# Fitting a nanobody to UPF0235 protein KDB31_10990

The target, KDB31_10990 from Acidimicrobiales: MSEAVWAQQTDRGWVLRIRVQPSAGRSKVVGEHGGALKVRVAAPANEGKANAELVRFLAKTLGVSRGSVELVSGERSRDKAVAVQCDADAIQGLASDLRGR

The starting nanobody: QVQLQESGGGLVQAGGSLRLSCAASGNILSSAVMGWYRQAPGKEREFVAGIFIFSTDYADSVKGRFTISRDNAKNTVYLQMNSLKPEDTAVYYCAAKLFFERPPYWGQGTQVTVSS

The site spans target strands bearing nonpolar Val15, Val72, Ala81 and Ala83 and polar Glu70 and Ser73, plus loop residues such as Arg12. The nanobody approaches with its three binding loops, CDR1, CDR2 and CDR3. Numbering runs sequentially along each chain, without an antibody scheme.

All structures and outcomes here are computed, and only experiments could confirm them. Each round modifies the running best, initially the starting nanobody.

## Round 1

Problem: What do L98I and F100L do in CDR3?

Solution: They score far below the start. Binder Leu98 originally meets target Arg12, while Phe100 lies against target residues 68–70 and 83–85. The variant cannot be placed reliably, and neither replacement is singled out.

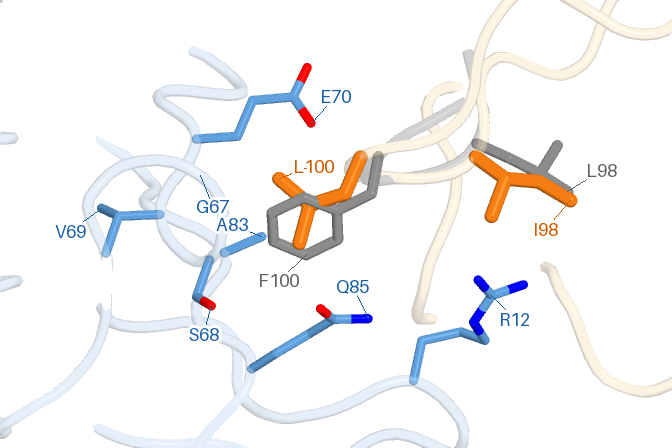
L98I and F100L near target Arg12, Glu70 and Ala83, with old side chains gray, new ones orange and target residues blue. Each close-up shows one of several predicted models, with close polar atoms joined by dashes; the description keeps to bonds found in a majority of the models.

## Round 2

Problem: How do I53V and F54M fare in CDR2?

Solution: They score level with the start, which stays. Binder Ile53 grazes target Gln8, and Phe54 covers target Val15, Arg17 and Ala81. Neither successor keeps a steady contact, so the contacts leave the tie unexplained.

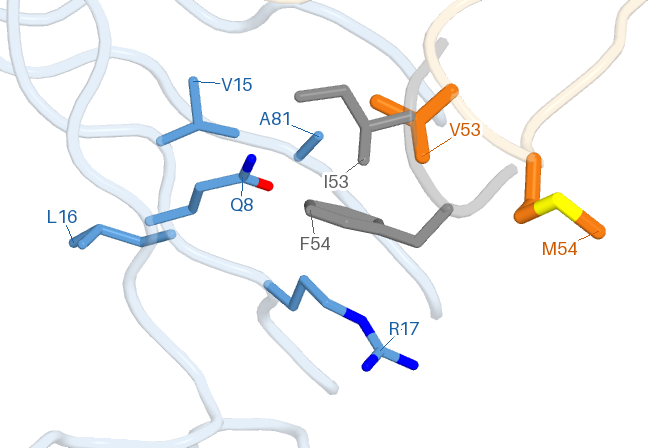
I53V and F54M beside target Gln8, Val15 and Arg17.

## Round 3

Problem: What about S30N in CDR1 with P103K in CDR3?

Solution: The pair scores above the start and becomes the running best. Like serine, the longer Asn30 brushes target Thr10, but it also reaches Gln8. Binder position 103 has no lasting contact either way. These small differences hardly explain the gain.

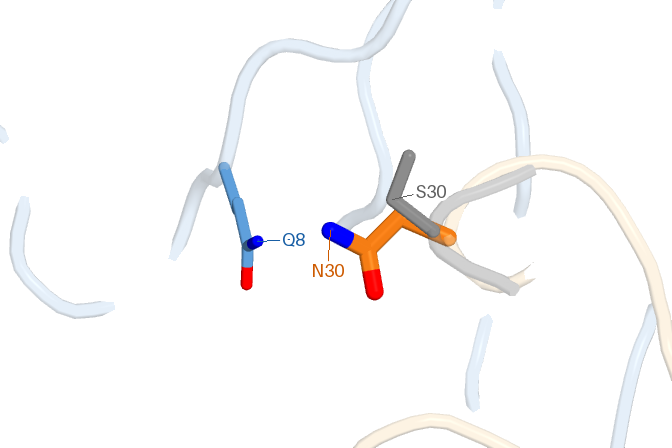
S30N beside target Gln8.

## Round 4

Problem: What follows from S55I in CDR2 and E101K in CDR3?

Solution: The combination is computed to be unfavorable. Ile55 presses on target Ser73, which serine only grazes. Lys101 still meets target Arg12, but reversing the charge removes their salt bridge. Binder Phe54 also leaves target Val15. Which change matters is unresolved.

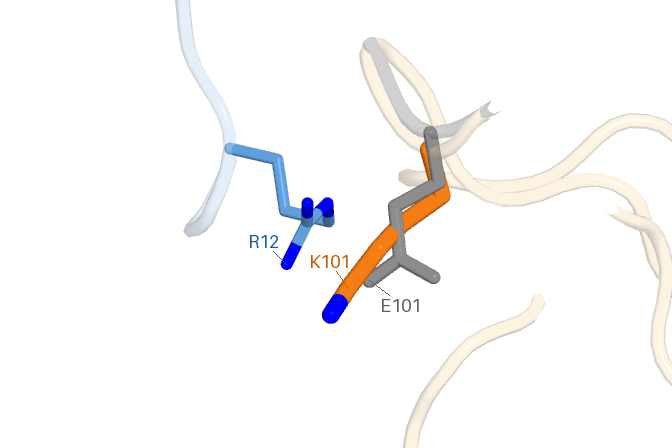
E101K next to target Arg12.

## Round 5

Problem: How does CDR3 respond to two tyrosines, L98Y and F100Y?

Solution: The variant scores far below the running best. The original side chains rest on target Arg12 and the patch around Glu70 and Ala83. With tyrosines, no dependable pose emerges to explain the drop.

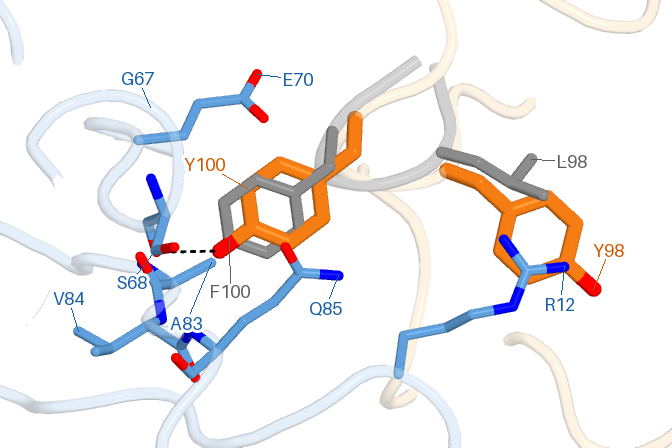
L98Y and F100Y near target Arg12, Glu70 and Gln85.

## Round 6

Problem: What happens with K97F and F100L in CDR3?

Solution: They are computed to be strongly unfavorable, with no trustworthy pose. Phenylalanine cannot reproduce Lys97's salt bridge to target Glu70, and leucine lacks binder Phe100's broad ring. Either loss could contribute.

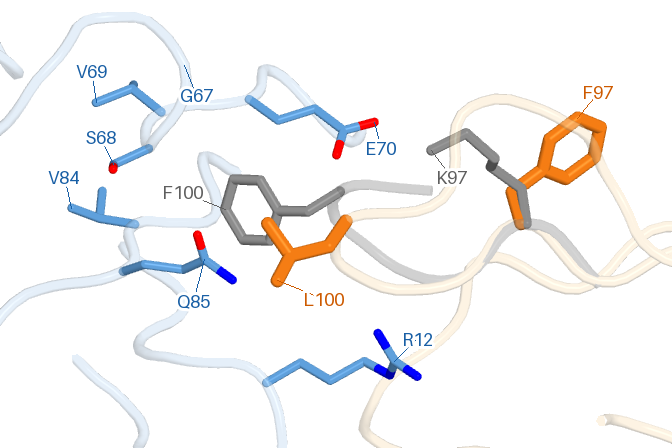
K97F and F100L, overlaid on the earlier design's pose, near target Ser68, Glu70 and Gln85.

## Round 7

Problem: Where do N30D in CDR1 and L98F in CDR3 land?

Solution: They roughly tie the running best and are dropped. Asp30 turns a light touch on target Gln8 into a hydrogen bond, and Phe98 keeps leucine's contact with target Arg12. Binder Ser55 gains a hydrogen bond to target Ser73. Possibly offsetting this, Val33 leaves target Val72, Phe54 leaves target Val15, and Phe99 loses its backbone bond to target Arg12.

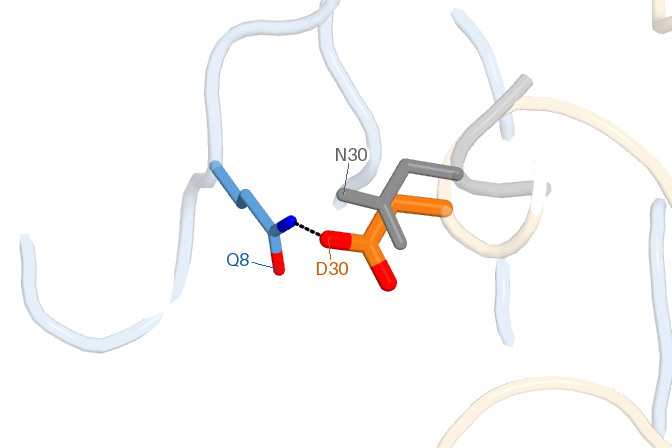
N30D beside target Gln8.

## Round 8

Problem: What is the effect of S31W in CDR1 with F99H in CDR3?

Solution: The pair scores far below the running best. Beforehand, both binder residues touch target Arg12, and Phe99 also covers target Val15, Val72 and Ala83. Afterward, the placement is uncertain. Tryptophan may crowd the loop, or polar histidine may suit that nonpolar patch poorly.

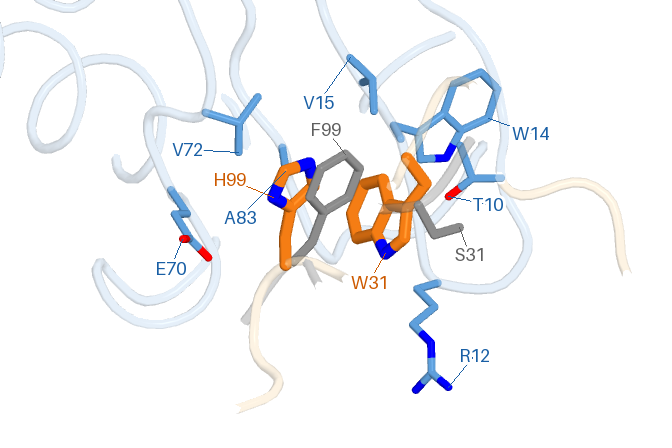
S31W and F99H near target Arg12, Val15 and Val72.

## Round 9

Problem: How does I53V fare alongside E101R?

Solution: The result is computed to be about neutral, so the running best stays. The shorter Val53 only skims target Gln8, where isoleucine packs. Arg101 loses the salt bridge and most contact with target Arg12, suggesting that this bridge is dispensable.

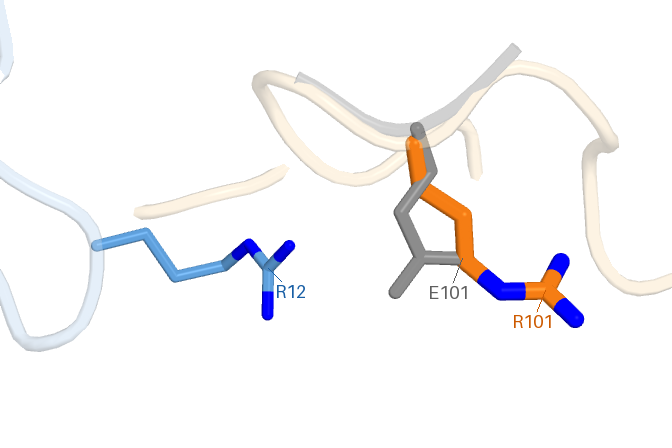
E101R next to target Arg12.

## Round 10

Problem: What does R102K alone do in CDR3?

Solution: It scores about the same and is set aside. Both side chains are positive, and neither holds a steady contact with the target.

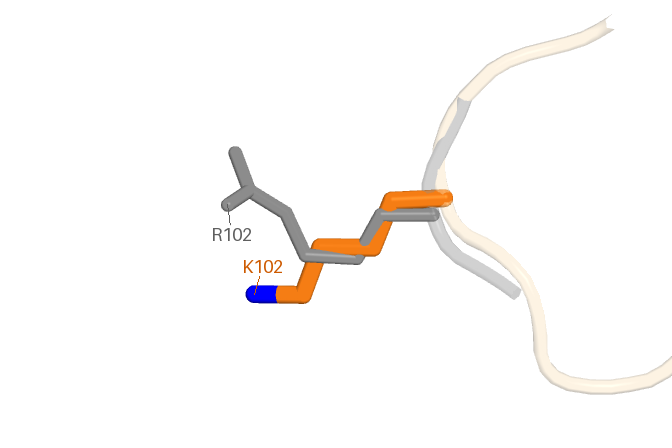
R102K, with no target residue near enough to draw.

## Round 11

Problem: What comes of V33S in CDR1 and S55R in CDR2?

Solution: They score below the running best. Arg55 goes beyond serine's light touch, packing on target Ser73 and Gly74 and hydrogen bonding to Ser73 and the Asp79 backbone. However, Ser33 retains little of valine's contact with target Val72, and binder Phe99 stops packing against target Arg12. Lost packing may outweigh the new bonds.

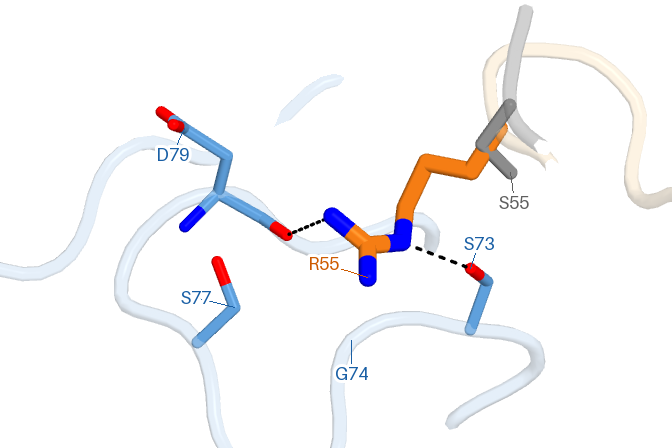
S55R near target Ser73, Gly74 and Asp79.

## Round 12

Problem: What if F52N in CDR2 accompanies R102K?

Solution: This scores far above the running best, and both replacements carry forward. Lys102 remains free of steady contacts and is neutral alone, which points to F52N. Phe52 lies on target Val15, Val72 and Ala81, whereas Asn52 keeps Val72 and hydrogen bonds to target Ser73.

The smaller side chain may let CDR2 settle: Ile53 gains target Val15, Phe54 gains target Leu16, and Ser55 bonds to target Ser73. Binder Phe99 again stops packing against target Arg12, so that contact seems expendable.

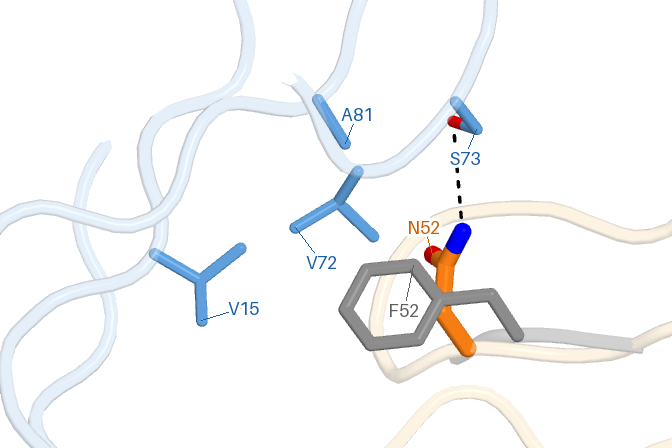
F52N among target Val15, Val72, Ser73 and Ala81.

## Round 13

Problem: How do the aromatic replacements F99Y and F100W fare?

Solution: They are computed to be strongly unfavorable. Tyr99 keeps the nonpolar contacts but loses the backbone hydrogen bond to target Arg12. Trp100 gives up packing along target residues 68–70, while reaching Arg12 and bonding to the Ser68 backbone. Binder Ser31 loses its hydrogen bond to target Thr10. The larger side chains may disturb a close fit.

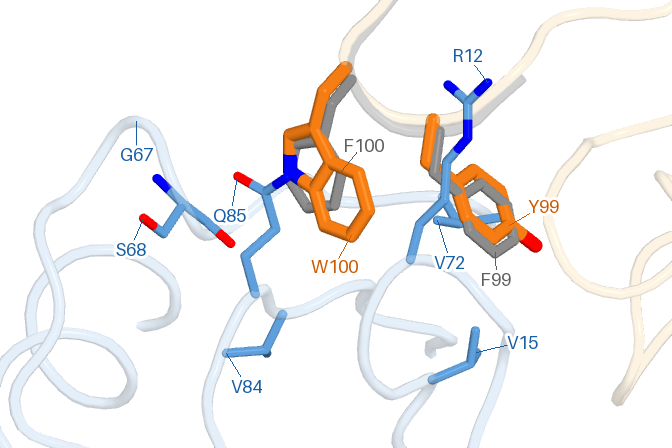
F99Y and F100W near target Arg12, Val15 and Ser68.

## Round 14

Problem: And F100Y by itself?

Solution: It scores below the running best. Tyr100 adds hydrogen bonds to the target backbone at Val84 and Gln85 and trades target Val69 for Arg12, against which binder Glu101 stops packing. The new bonds may not repay the cost of taking a hydroxyl out of water.

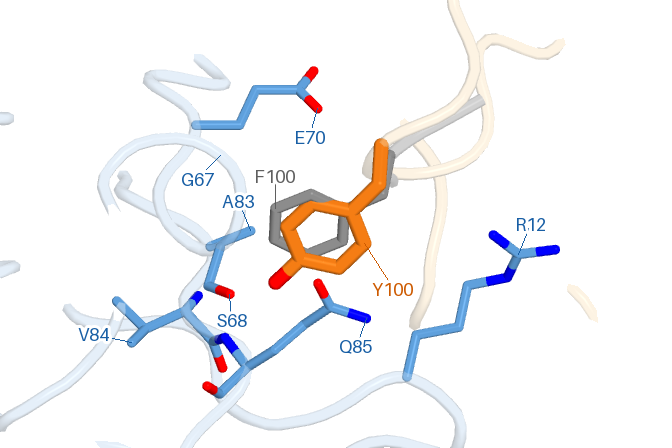
F100Y beside target Arg12, Val84 and Gln85.

## Round 15

Problem: What does S55I do alone?

Solution: It is computed to be favorable and joins the running best. Serine's hydrogen bond to target Ser73 gives way to packing on target Asp79, Lys80 and Ala81, and binder Phe54 gains target Trp6. Isoleucine's branched hydrocarbon plausibly suits the nonpolar parts of that strand. Round 4 differs in having binder Lys101 and Phe52, so context appears to matter.

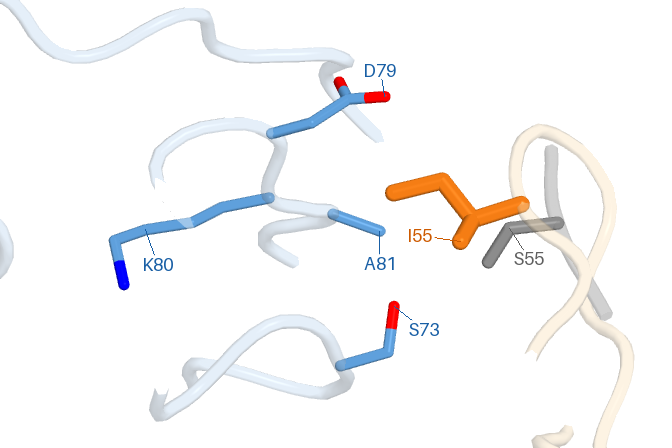
S55I near target Ser73, Asp79, Lys80 and Ala81.

## Round 16

Problem: Where do F54Y and L98F take the design?

Solution: It scores far below the running best and lacks a reliable pose. Phe54 by now nestles among target residues 6–8 and 15–17, while Leu98 meets target Arg12. Since L98F is part of the tie in round 7, the added hydroxyl is the likelier cause, though it is not isolated.

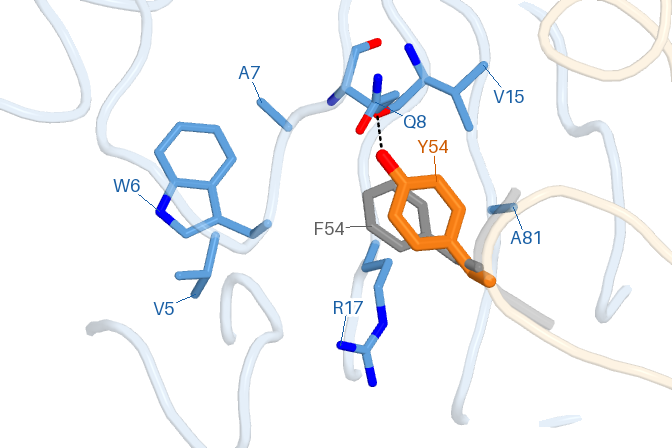
F54Y among target Trp6, Gln8, Val15 and Arg17.

## Round 17

Problem: What results from F99G in CDR3?

Solution: It is computed to be strongly unfavorable, and no convincing placement remains. Glycine removes the ring covering target Val15, Val72 and Ala83, and may loosen the backbone that bonds to target Arg12.

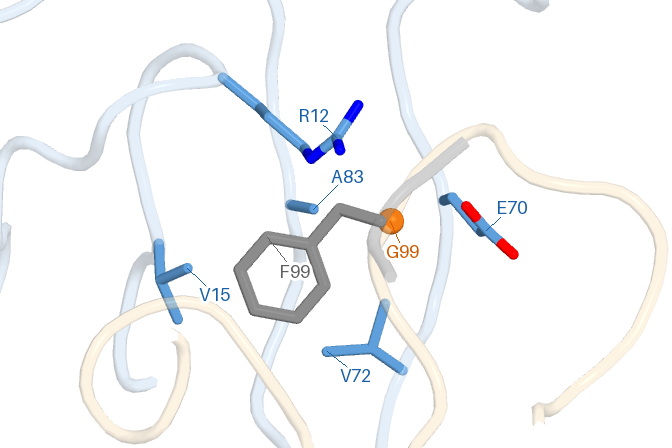
F99G near target Arg12, Val15, Val72 and Ala83.

## The resulting design

The overall best comes from round 15, carries S30N, F52N, S55I, R102K and P103K, and scores far above the start, with a confidently predicted interface.

Its sequence: QVQLQESGGGLVQAGGSLRLSCAASGNILNSAVMGWYRQAPGKEREFVAGINIFITDYADSVKGRFTISRDNAKNTVYLQMNSLKPEDTAVYYCAAKLFFEKKPYWGQGTQVTVSS

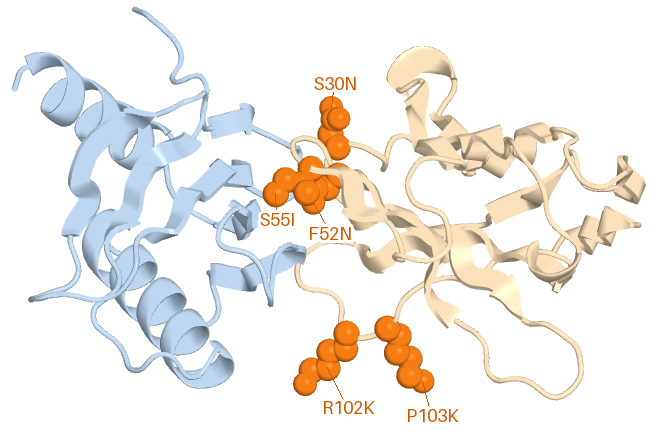
The whole final complex, with the target pale blue, the binder pale orange and side chains that differ from the start as orange spheres.

In CDR3, the predictions favor phenylalanine at both 99 and 100: one covers target Val15, Val72 and Ala83, while the other spans target Val69 and Val84 and makes a backbone hydrogen bond to Glu70. Binder Lys97 supplies a positive partner for that glutamate.

In CDR2, they favor small, polar Asn52 facing target Ser73, followed by nonpolar Ile53, Phe54 and Ile55 across the strands. In CDR1, Ser31 hydrogen bonds to target Thr10 and Asp11, and Val33 rests on target Val72, though neither is tested alone.

Binder position 102 appears tolerant of either arginine or lysine. The predictions argue against replacing Phe99 or Phe100, more tentatively against tyrosine at 54, and against assuming that extra hydrogen bonds make up for disturbed packing.